# Nanobody substitutions against a bacterial ArsR-type protein

The target was a bacterial HTH arsR-type domain-containing protein, possibly a single domain of it. The site was a patch of helix, strand and loop that offered hydrophobic side chains, exposed backbone and charges of both signs. The binder was a nanobody (VHH). Binding was never measured; all structures and outcomes here were predicted by a model.

Target sequence: MATMSDKAQHPHPIDAERVAHAKARVPSAEDAGRLTSLLSMMADPVRLRLIYALDVSEELCVGDLAIALEVSEDSVSYALKLLRSAGLVVTRKQGRVVFNRLAEDFPEPLRDHCLRQLVAITRR

Starting nanobody: QVQLVESGGALVQPGGSLRLSCAASGFEYIPVAVRWYRQAPGKEREWVAGMNLLLGITSYEDSVKGRFTISRDDARNTVYLQMNSLKPEDTAVYYCNVQRDTEYWGQGTQVTVSS

Co-folded model of the target and the binder:
Amino acid sequence: MATMSDKAQHPHPIDAERVAHAKARVPSAEDAGRLTSLLSMMADPVRLRLIYALDVSEELCVGDLAIALEVSEDSVSYALKLLRSAGLVVTRKQGRVVFNRLAEDFPEPLRDHCLRQLVAITRR
Amino acid sequence: QVQLVESGGALVQPGGSLRLSCAASGFEYIPVAVRWYRQAPGKEREWVAGMNLLLGITSYEDSVKGRFTISRDDARNTVYLQMNSLKPEDTAVYYCNVQRDTEYWGQGTQVTVSS
């Protein structure tokens, strides 16, 4: 005689079509890791304000970014190193001066939606 | 020691296809951000295509969307640009660019689209 405890586990998949649909569409674990790395780059006040400054002013050197953000040059340099290593910021050299700018392939949805629209909302 | 060498530029007829290659040496593997630029005579260098594995993004300048495809082969340390449906306006020197904390550039390869 089978007991109810032996039947407590359901056969899986319960819904094979929904499982197959999800499996075909979820990002791989590797891709999900890349997305969370990108979001982590945006999840810091200094980095966020730095990206915003470059979006509105096109390009700025470390010293001018430090003035604009009212933080130390060391804080700016560290933030820029992270953003450059992620491919979000590129540089242009002119003599001794290194200008920083957003990469041409900076994610446009992040520029339009996360920086320009969401920051404007929070200004209220 | 770090070096990027583009190849595959040629003279082709309008509507033709080319595949450009960018061989990278001096890296353990190609950096996460790779890009192609081009410069036509008398014009400023312009961005054409970019691929960023960290961000999961591939993007193209509007005039080349649907015709050009950027790709990479990490086993061969090579970046590619497949160019289809070529037009005379695509005539330029094409440059490979890769980025870690700094950008690295190749010497360029000439593409000429003419009948």

Numbering is sequential along each chain and follows no antibody scheme. In the starting design, Arg35 of CDR1 formed a salt bridge with target Asp105 and a hydrogen bond to the Gly87 backbone, while framework Tyr37 and Trp47 met target Glu104. CDR2 lay across target Leu38, Ala86, Leu88 and Pro107, and CDR3 reached target Arg84, Val89 and Val90. Each variant was built on, and compared with, the current lead, meaning the best design up to that point.

## 1. V32Y + G56D + I57Y

Against the starting design, V32Y + G56D + I57Y won on predicted binding and became the current lead. In CDR2, Gly56 had made no lasting contact, whereas Asp56 formed a salt bridge with target Arg34, despite lying near the like charge of target Glu30. Tyr57 kept the isoleucine's contact with target Pro107 and added a hydrogen bond to the Glu108 backbone.

In CDR1, Val32 had grazed target Ser85, and Tyr32 found no stable partner. Binder Tyr37 lost its hydrogen bond to target Glu104. The CDR2 contacts plausibly explained the gain, although no substitution was tested alone.

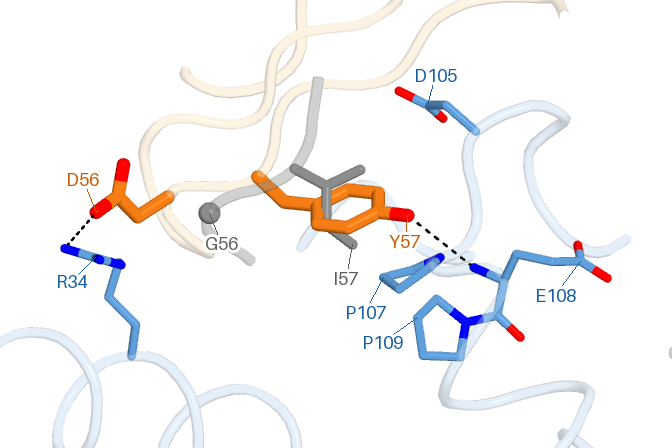
I57Y and G56D near target Arg34, Pro107 and Glu108, with old side chains in gray, new ones in orange and target residues in blue. Each close-up shows one of several predicted models, with close polar atoms joined by dashes; some don't hold up in repeat predictions, and the text doesn't count them.

## 2. N52F + L54Q + L55E

All told, the N52F + L54Q + L55E variant was predicted to bind far more weakly than the current lead and was dropped. In the lead's CDR2, Asn52 hydrogen-bonded to the backbone of target Ala86, Leu54 rested on that alanine, and Leu55 lay against target Leu38 and Leu88. The variant could not be placed reliably. Losing the amide and bringing a charge to the leucine patch were both possible causes.

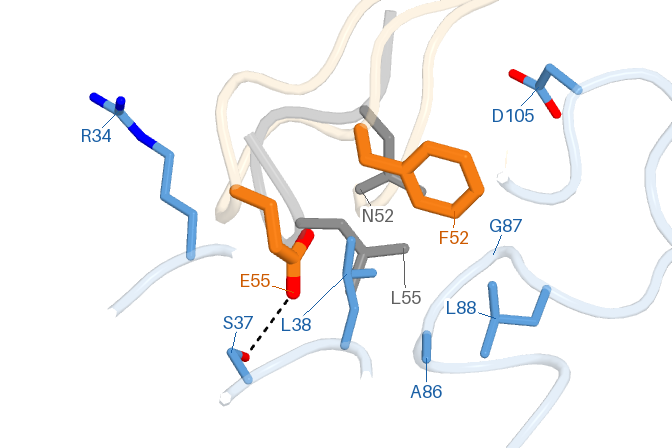
L55E and N52F with target Leu38, Ala86, Gly87 and Leu88.

## 3. A33P

The binder with A33P was expected to bind far less avidly than the current lead, so alanine stayed. Ala33 of CDR1 had only brushed target Gly87, too little to explain why the proline variant had no dependable binding mode. Proline restricts the backbone and lacks an amide hydrogen, so it may have distorted the segment leading to binder Arg35.

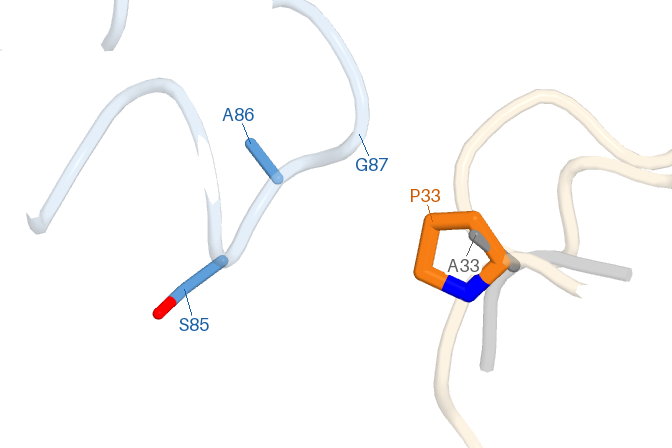
A33P with target Ser85, Ala86 and Gly87.

## 4. D56G + D101T

D56G + D101T was computed to be unfavorable for binding relative to the current lead and was not kept. Binder Asp56 had formed a salt bridge with target Arg34, as had Asp101 of CDR3 with target Arg84. Gly56 scarcely reached Arg34, and Thr101 only skimmed Arg84 and Ser85. The loss of charge pairing probably mattered, but the cost could not be divided between the positions.

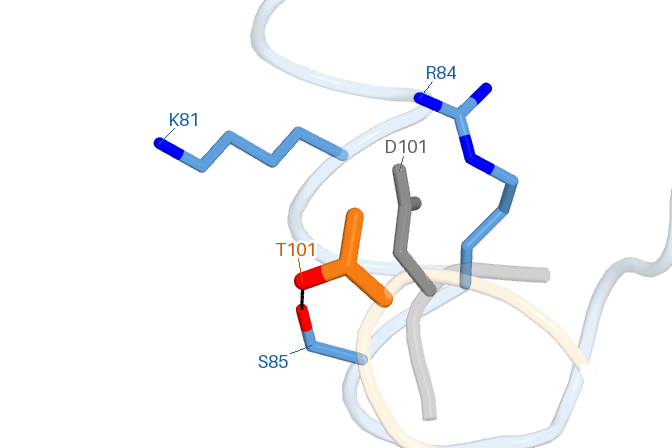
D101T with target Lys81, Arg84 and Ser85.

## 5. G50Y + D101Y

For the G50Y + D101Y variant, the modelled strength of binding shrank sharply, and the current lead stood. Gly50 of CDR2 had been in marginal contact with target Asp105, and binder Asp101 had paired with target Arg84. No trustworthy complex emerged. A ring may not have fitted in the glycine's place, and Tyr101 could not supply the missing charge.

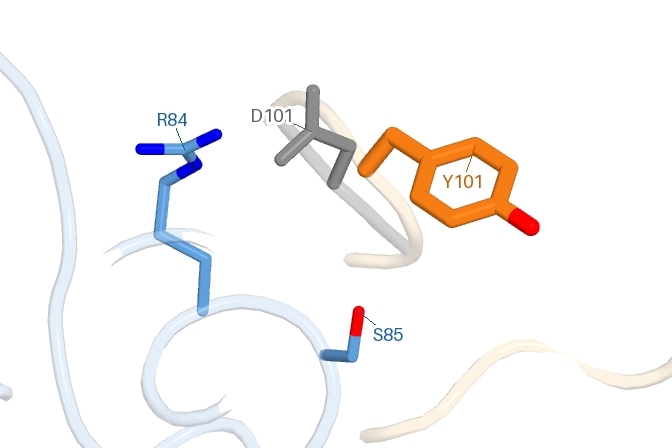
D101Y laid onto the earlier design's pose, with target Arg84 and Ser85.

## 6. S59D

Against the current lead, S59D lost on predicted binding and was discarded. Ser59 of CDR2 had lightly touched target Asp105, while Asp59 held no consistent contact. Since so little contact was lost, repulsion from the target's acidic Glu104 and Asp105 was a reasonable inference.

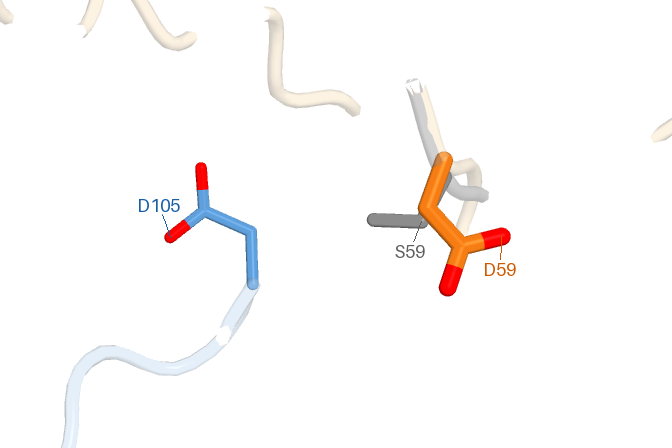
S59D with target Asp105.

## 7. R35G + D101S

Overall, the R35G + D101S variant was predicted to bind much more weakly, leaving the current lead in place. Glycine removed the binder arginine that had paired with target Asp105 and hydrogen-bonded to the Gly87 backbone. Serine removed the charge facing target Arg84. The variant's position on the target was uncertain. Its decline was larger than that of variant 4, which also lacked Asp101, pointing to Arg35 without isolating it.

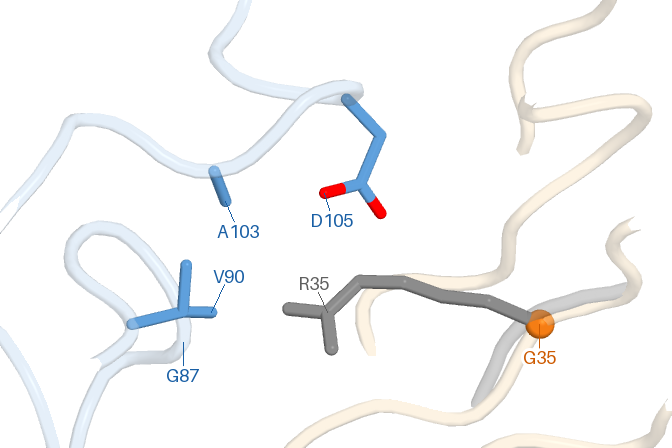
R35G superimposed on the earlier design's pose, with target Gly87, Val90, Ala103 and Asp105.

## 8. G50K

The binder with G50K was expected to bind far less avidly than the current lead and was set aside. Binder Gly50 sat at the edge of contact with target Asp105, so a lysine might have seemed a natural partner, yet it gave no reliable complex. Lack of room probably outweighed any attraction, a reading that also fitted the tyrosine in variant 5.

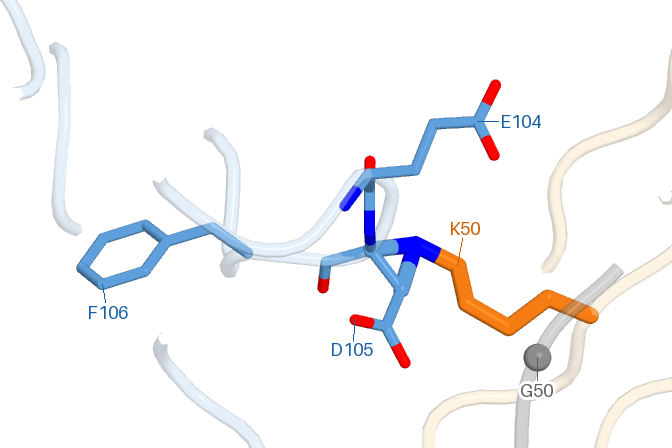
G50K with target Glu104, Asp105 and Phe106.

## 9. L55R + D56P + Y57K

L55R + D56P + Y57K was strongly unfavorable for predicted binding, and the current lead was retained. In that lead, Leu55 covered target Leu38 and Leu88, Asp56 paired with target Arg34, and Tyr57 engaged target Pro107 and Glu108. The new contacts could not be established. Positive charges near Arg34, lost hydrophobic cover and a proline within CDR2 could each have contributed.

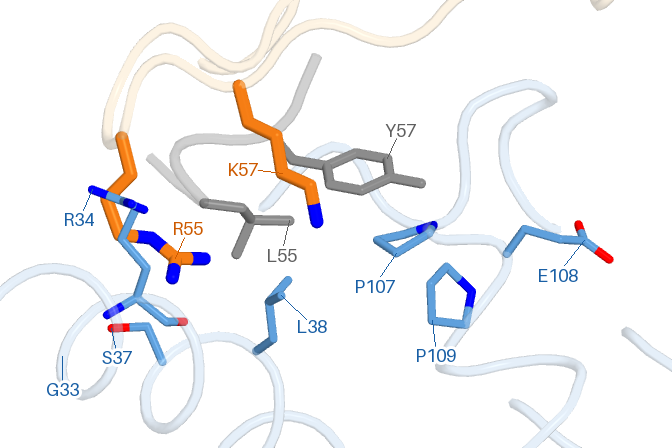
L55R and Y57K laid onto the earlier design's pose, with target Arg34, Leu38, Pro107 and Glu108.

## 10. N52D + L54I

For the N52D + L54I variant, computed binding fell far below that of the current lead, and neither substitution was kept. Both binder positions had contacted target Ala86, and although the changes looked conservative, no convincing arrangement was found. Aspartate cannot donate a side-chain hydrogen bond as asparagine does, which may have broken the link to the backbone. Isoleucine's different branching could also have played a part.

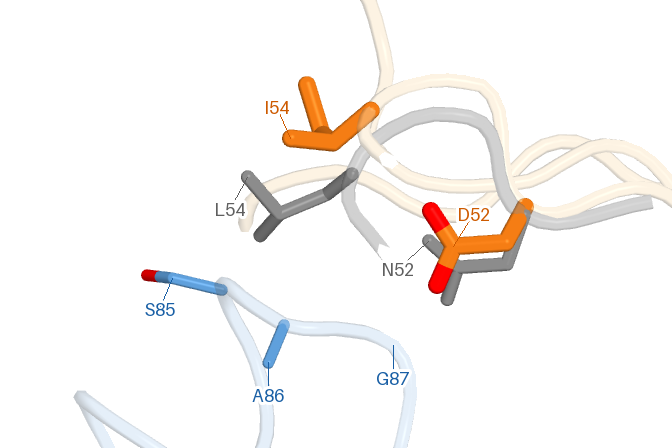
N52D and L54I overlaid on the earlier design's pose, with target Ser85, Ala86 and Gly87.

## 11. G50N + L55M + E103F

Against the current lead, G50N + L55M + E103F lost heavily on predicted binding and was dropped. Binder Gly50 had bordered target Asp105, Leu55 had covered the target's leucine patch, and Glu103 of CDR3 had leaned on target Val90. With no dependable structure for the variant, the cause stayed open, although the result matched the other replacements of Gly50.

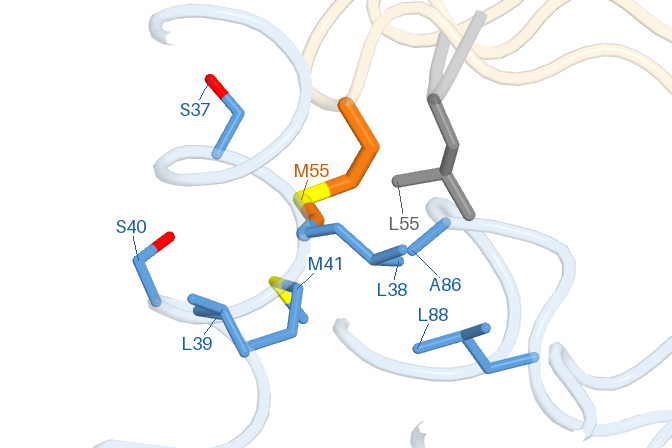
L55M with target Ser37, Leu38, Met41, Ala86 and Leu88.

## 12. L55Y

All told, the L55Y variant was predicted to bind more strongly, and it replaced the current lead. Leu55 had touched target Leu38 and Leu88, whereas Tyr55 spread across Ser37, Leu38 and Ala86. The broad ring seemed well suited to spanning these neighboring helices.

Contacts also shifted elsewhere. Binder Tyr32 settled against target Ser85, binder Asp101 exchanged its Arg84 salt bridge for a hydrogen bond to Ser85, and binder Glu103 hydrogen-bonded to the backbone of target Thr91. The gain belonged to L55Y, though some of it may have been indirect.

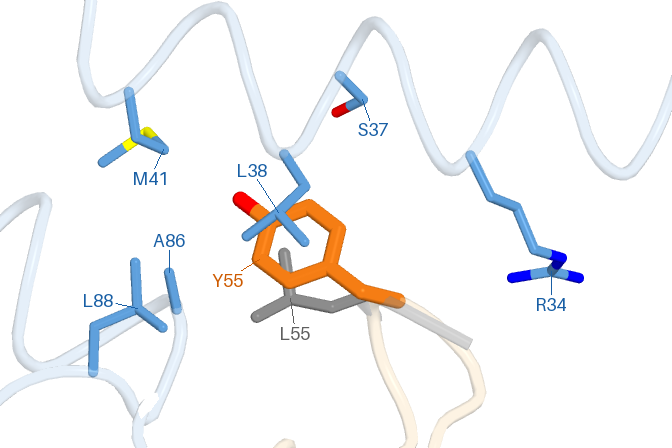
L55Y with target Ser37, Leu38, Met41, Ala86 and Leu88.

## 13. R35V + Y57L + E103Y

The binder with R35V + Y57L + E103Y was expected to bind much less avidly than the current lead and went no further. It could not be positioned with any certainty. Valine had neither the charge nor the reach with which Arg35 held target Asp105 and Gly87. Changing Tyr57, which lay on target Pro107, and Glu103, which met target Val90 and Thr91, may have added to the loss.

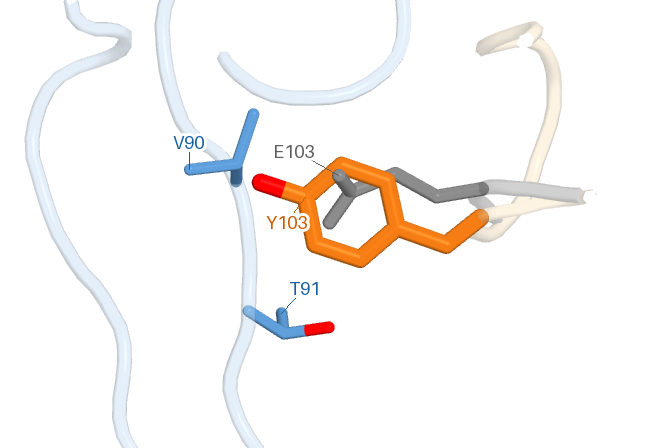
E103Y laid onto the earlier design's pose, with target Val90 and Thr91.

## 14. L54V + D56L

L54V + D56L was strongly favorable for predicted binding, and the variant took over as the current lead. Val54 rested on target Ala86 as leucine had. Binder Asp56 by then lay against target Arg34 without a salt bridge, and Leu56 kept that contact, perhaps suiting the arginine's aliphatic stem better.

Binder Tyr32 gained contact with target Arg84, Tyr37 with target Glu104, and Tyr57 hydrogen-bonded to the backbone of target Asp105. The CDR3 hydrogen bonds to target Ser85 and Thr91 disappeared. The local contacts did not explain so large a gain; the wider changes suggested a small reseating of the binder, attributable only to the pair.

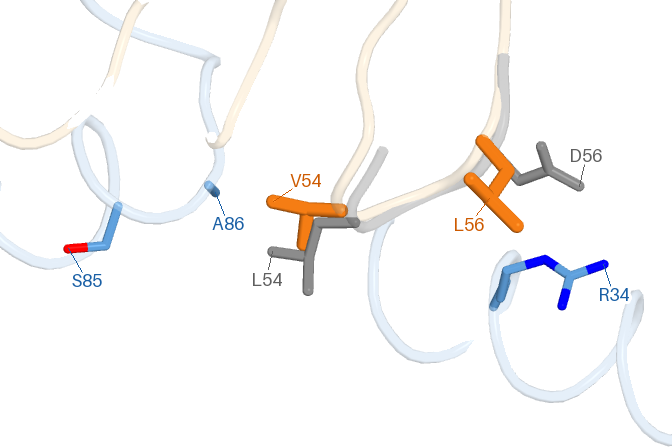
L54V and D56L with target Arg34, Ser85 and Ala86.

## 15. Y32T + Y55Q

For the Y32T + Y55Q variant, the predicted strength of binding shrank greatly, so the current lead kept both tyrosines. Tyr32 had covered target Arg84 and Ser85, while Thr32 touched Ala86 instead. Gln55 still met target Leu38 and Ala86, and it hydrogen-bonded to Ser37 and the Leu38 backbone. These polar contacts apparently could not make up for the aromatic surface lost at one or both positions.

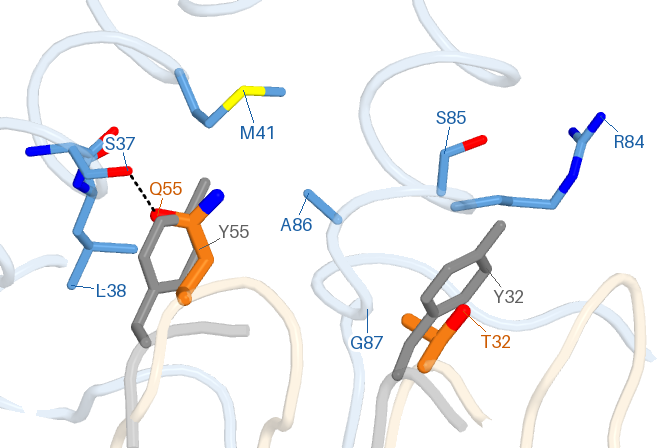
Y55Q and Y32T with target Ser37, Leu38, Arg84, Ser85 and Ala86.

## 16. R35H + Y55F + L56F

Against the current lead, R35H + Y55F + L56F lost by a wide margin on modelled binding and was rejected. Phe55 kept the tyrosine's contacts and added target Met41, and Phe56 stayed on target Arg34. His35 still touched target Asp105 but lacked the salt bridge and the hydrogen bond to Gly87. Binder Tyr57 went from hydrogen bonding to simple contact with Asp105, and Gln99 gained contact with target Val90. With packing largely preserved, the loss of Arg35 was the likeliest cause, though it was not tested separately.

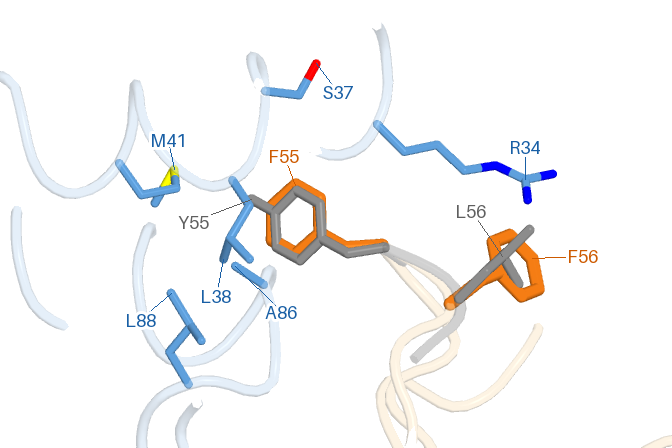
Y55F and L56F with target Arg34, Ser37, Leu38, Met41 and Ala86.

## 17. Y55V

On balance, the Y55V variant was predicted to bind more weakly than the current lead and was not adopted. Val55 reached only target Leu38, giving up Ser37 and Ala86. Binder Asn52 gained a hydrogen bond to the backbone of target Gly87, while Tyr57 lost its bond to target Asp105. This single substitution supported the idea that position 55 benefited from a broad side chain.

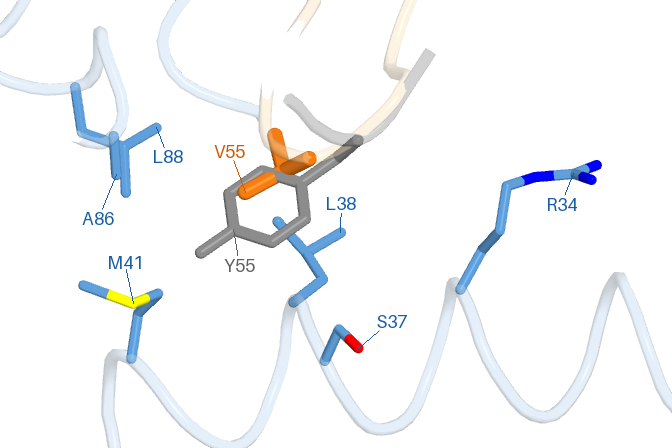
Y55V with target Ser37, Leu38, Ala86 and Leu88.

## 18. S59N

The binder with S59N was expected to bind about as avidly as the current lead, which was kept. Where serine had only grazed target Asp105, Asn59 lay against it and hydrogen-bonded to the backbone of target Phe106. Binder Tyr57 meanwhile lost its bond to the Asp105 backbone, so gain and loss may have cancelled. The contrast with S59D suggested that charge, more than size, had been the difficulty there.

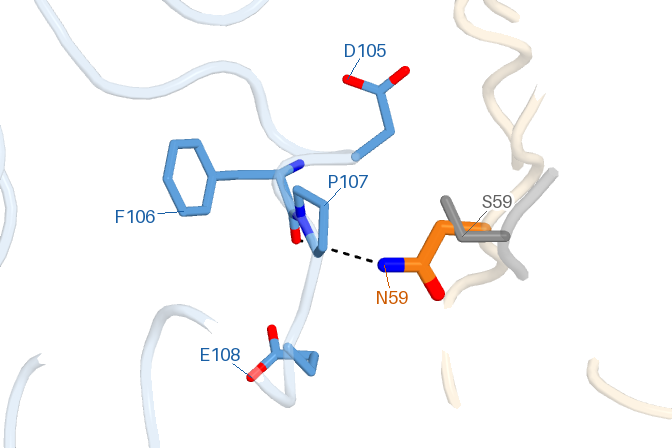
S59N with target Asp105, Phe106, Pro107 and Glu108.

## The final design and what the target favored

The best design overall was variant 14, which differed from the start by V32Y + L54V + L55Y + G56L + I57Y. Its predicted binding was far better than that of the starting nanobody, and its interface was modelled with moderate confidence.

Final nanobody: QVQLVESGGALVQPGGSLRLSCAASGFEYIPYAVRWYRQAPGKEREWVAGMNLVYLYTSYEDSVKGRFTISRDDARNTVYLQMNSLKPEDTAVYYCNVQRDTEYWGQGTQVTVSS

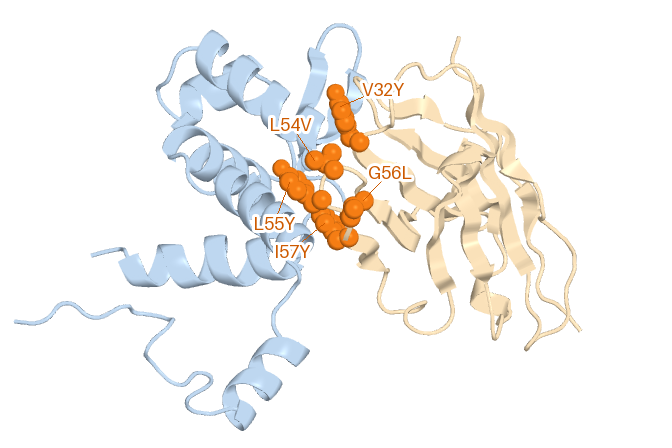
The whole final complex, with the target in pale blue, the binder in pale orange and the side chains that differ from the start as orange spheres.

The predictions favored a binder that met the target's exposed backbone and acidic loop with polar side chains. Arg35 engaged target Gly87 and Asp105, Asn52 the Ala86 backbone, and Gln99 the backbone of Arg84 and Val89. Every variant lacking Arg35 or Asn52 fared far worse, although each carried other substitutions too. Gln99 was never varied, nor were framework Tyr37 and Trp47 against the acidic loop.

Around these, the predictions favored aromatic and aliphatic cover: Tyr55 across target Ser37, Leu38 and Ala86, Val54 on Ala86, Leu56 on Arg34, Tyr57 on Pro107, and Tyr32 on Arg84 and Ser85. The evidence was most direct at position 55, where tyrosine outperformed both leucine and valine in single substitutions. Binder Glu103 remained against target Val90.

The predictions argued against replacing binder Gly50, placing proline at 33 or putting an acid at 59. Less directly, they disfavored charged residues or glutamine at 55. Added hydrogen bonds did not by themselves ensure better predicted binding, and the gains came when Arg35 and Asn52 stayed intact while the CDR2 surface beside them was reshaped.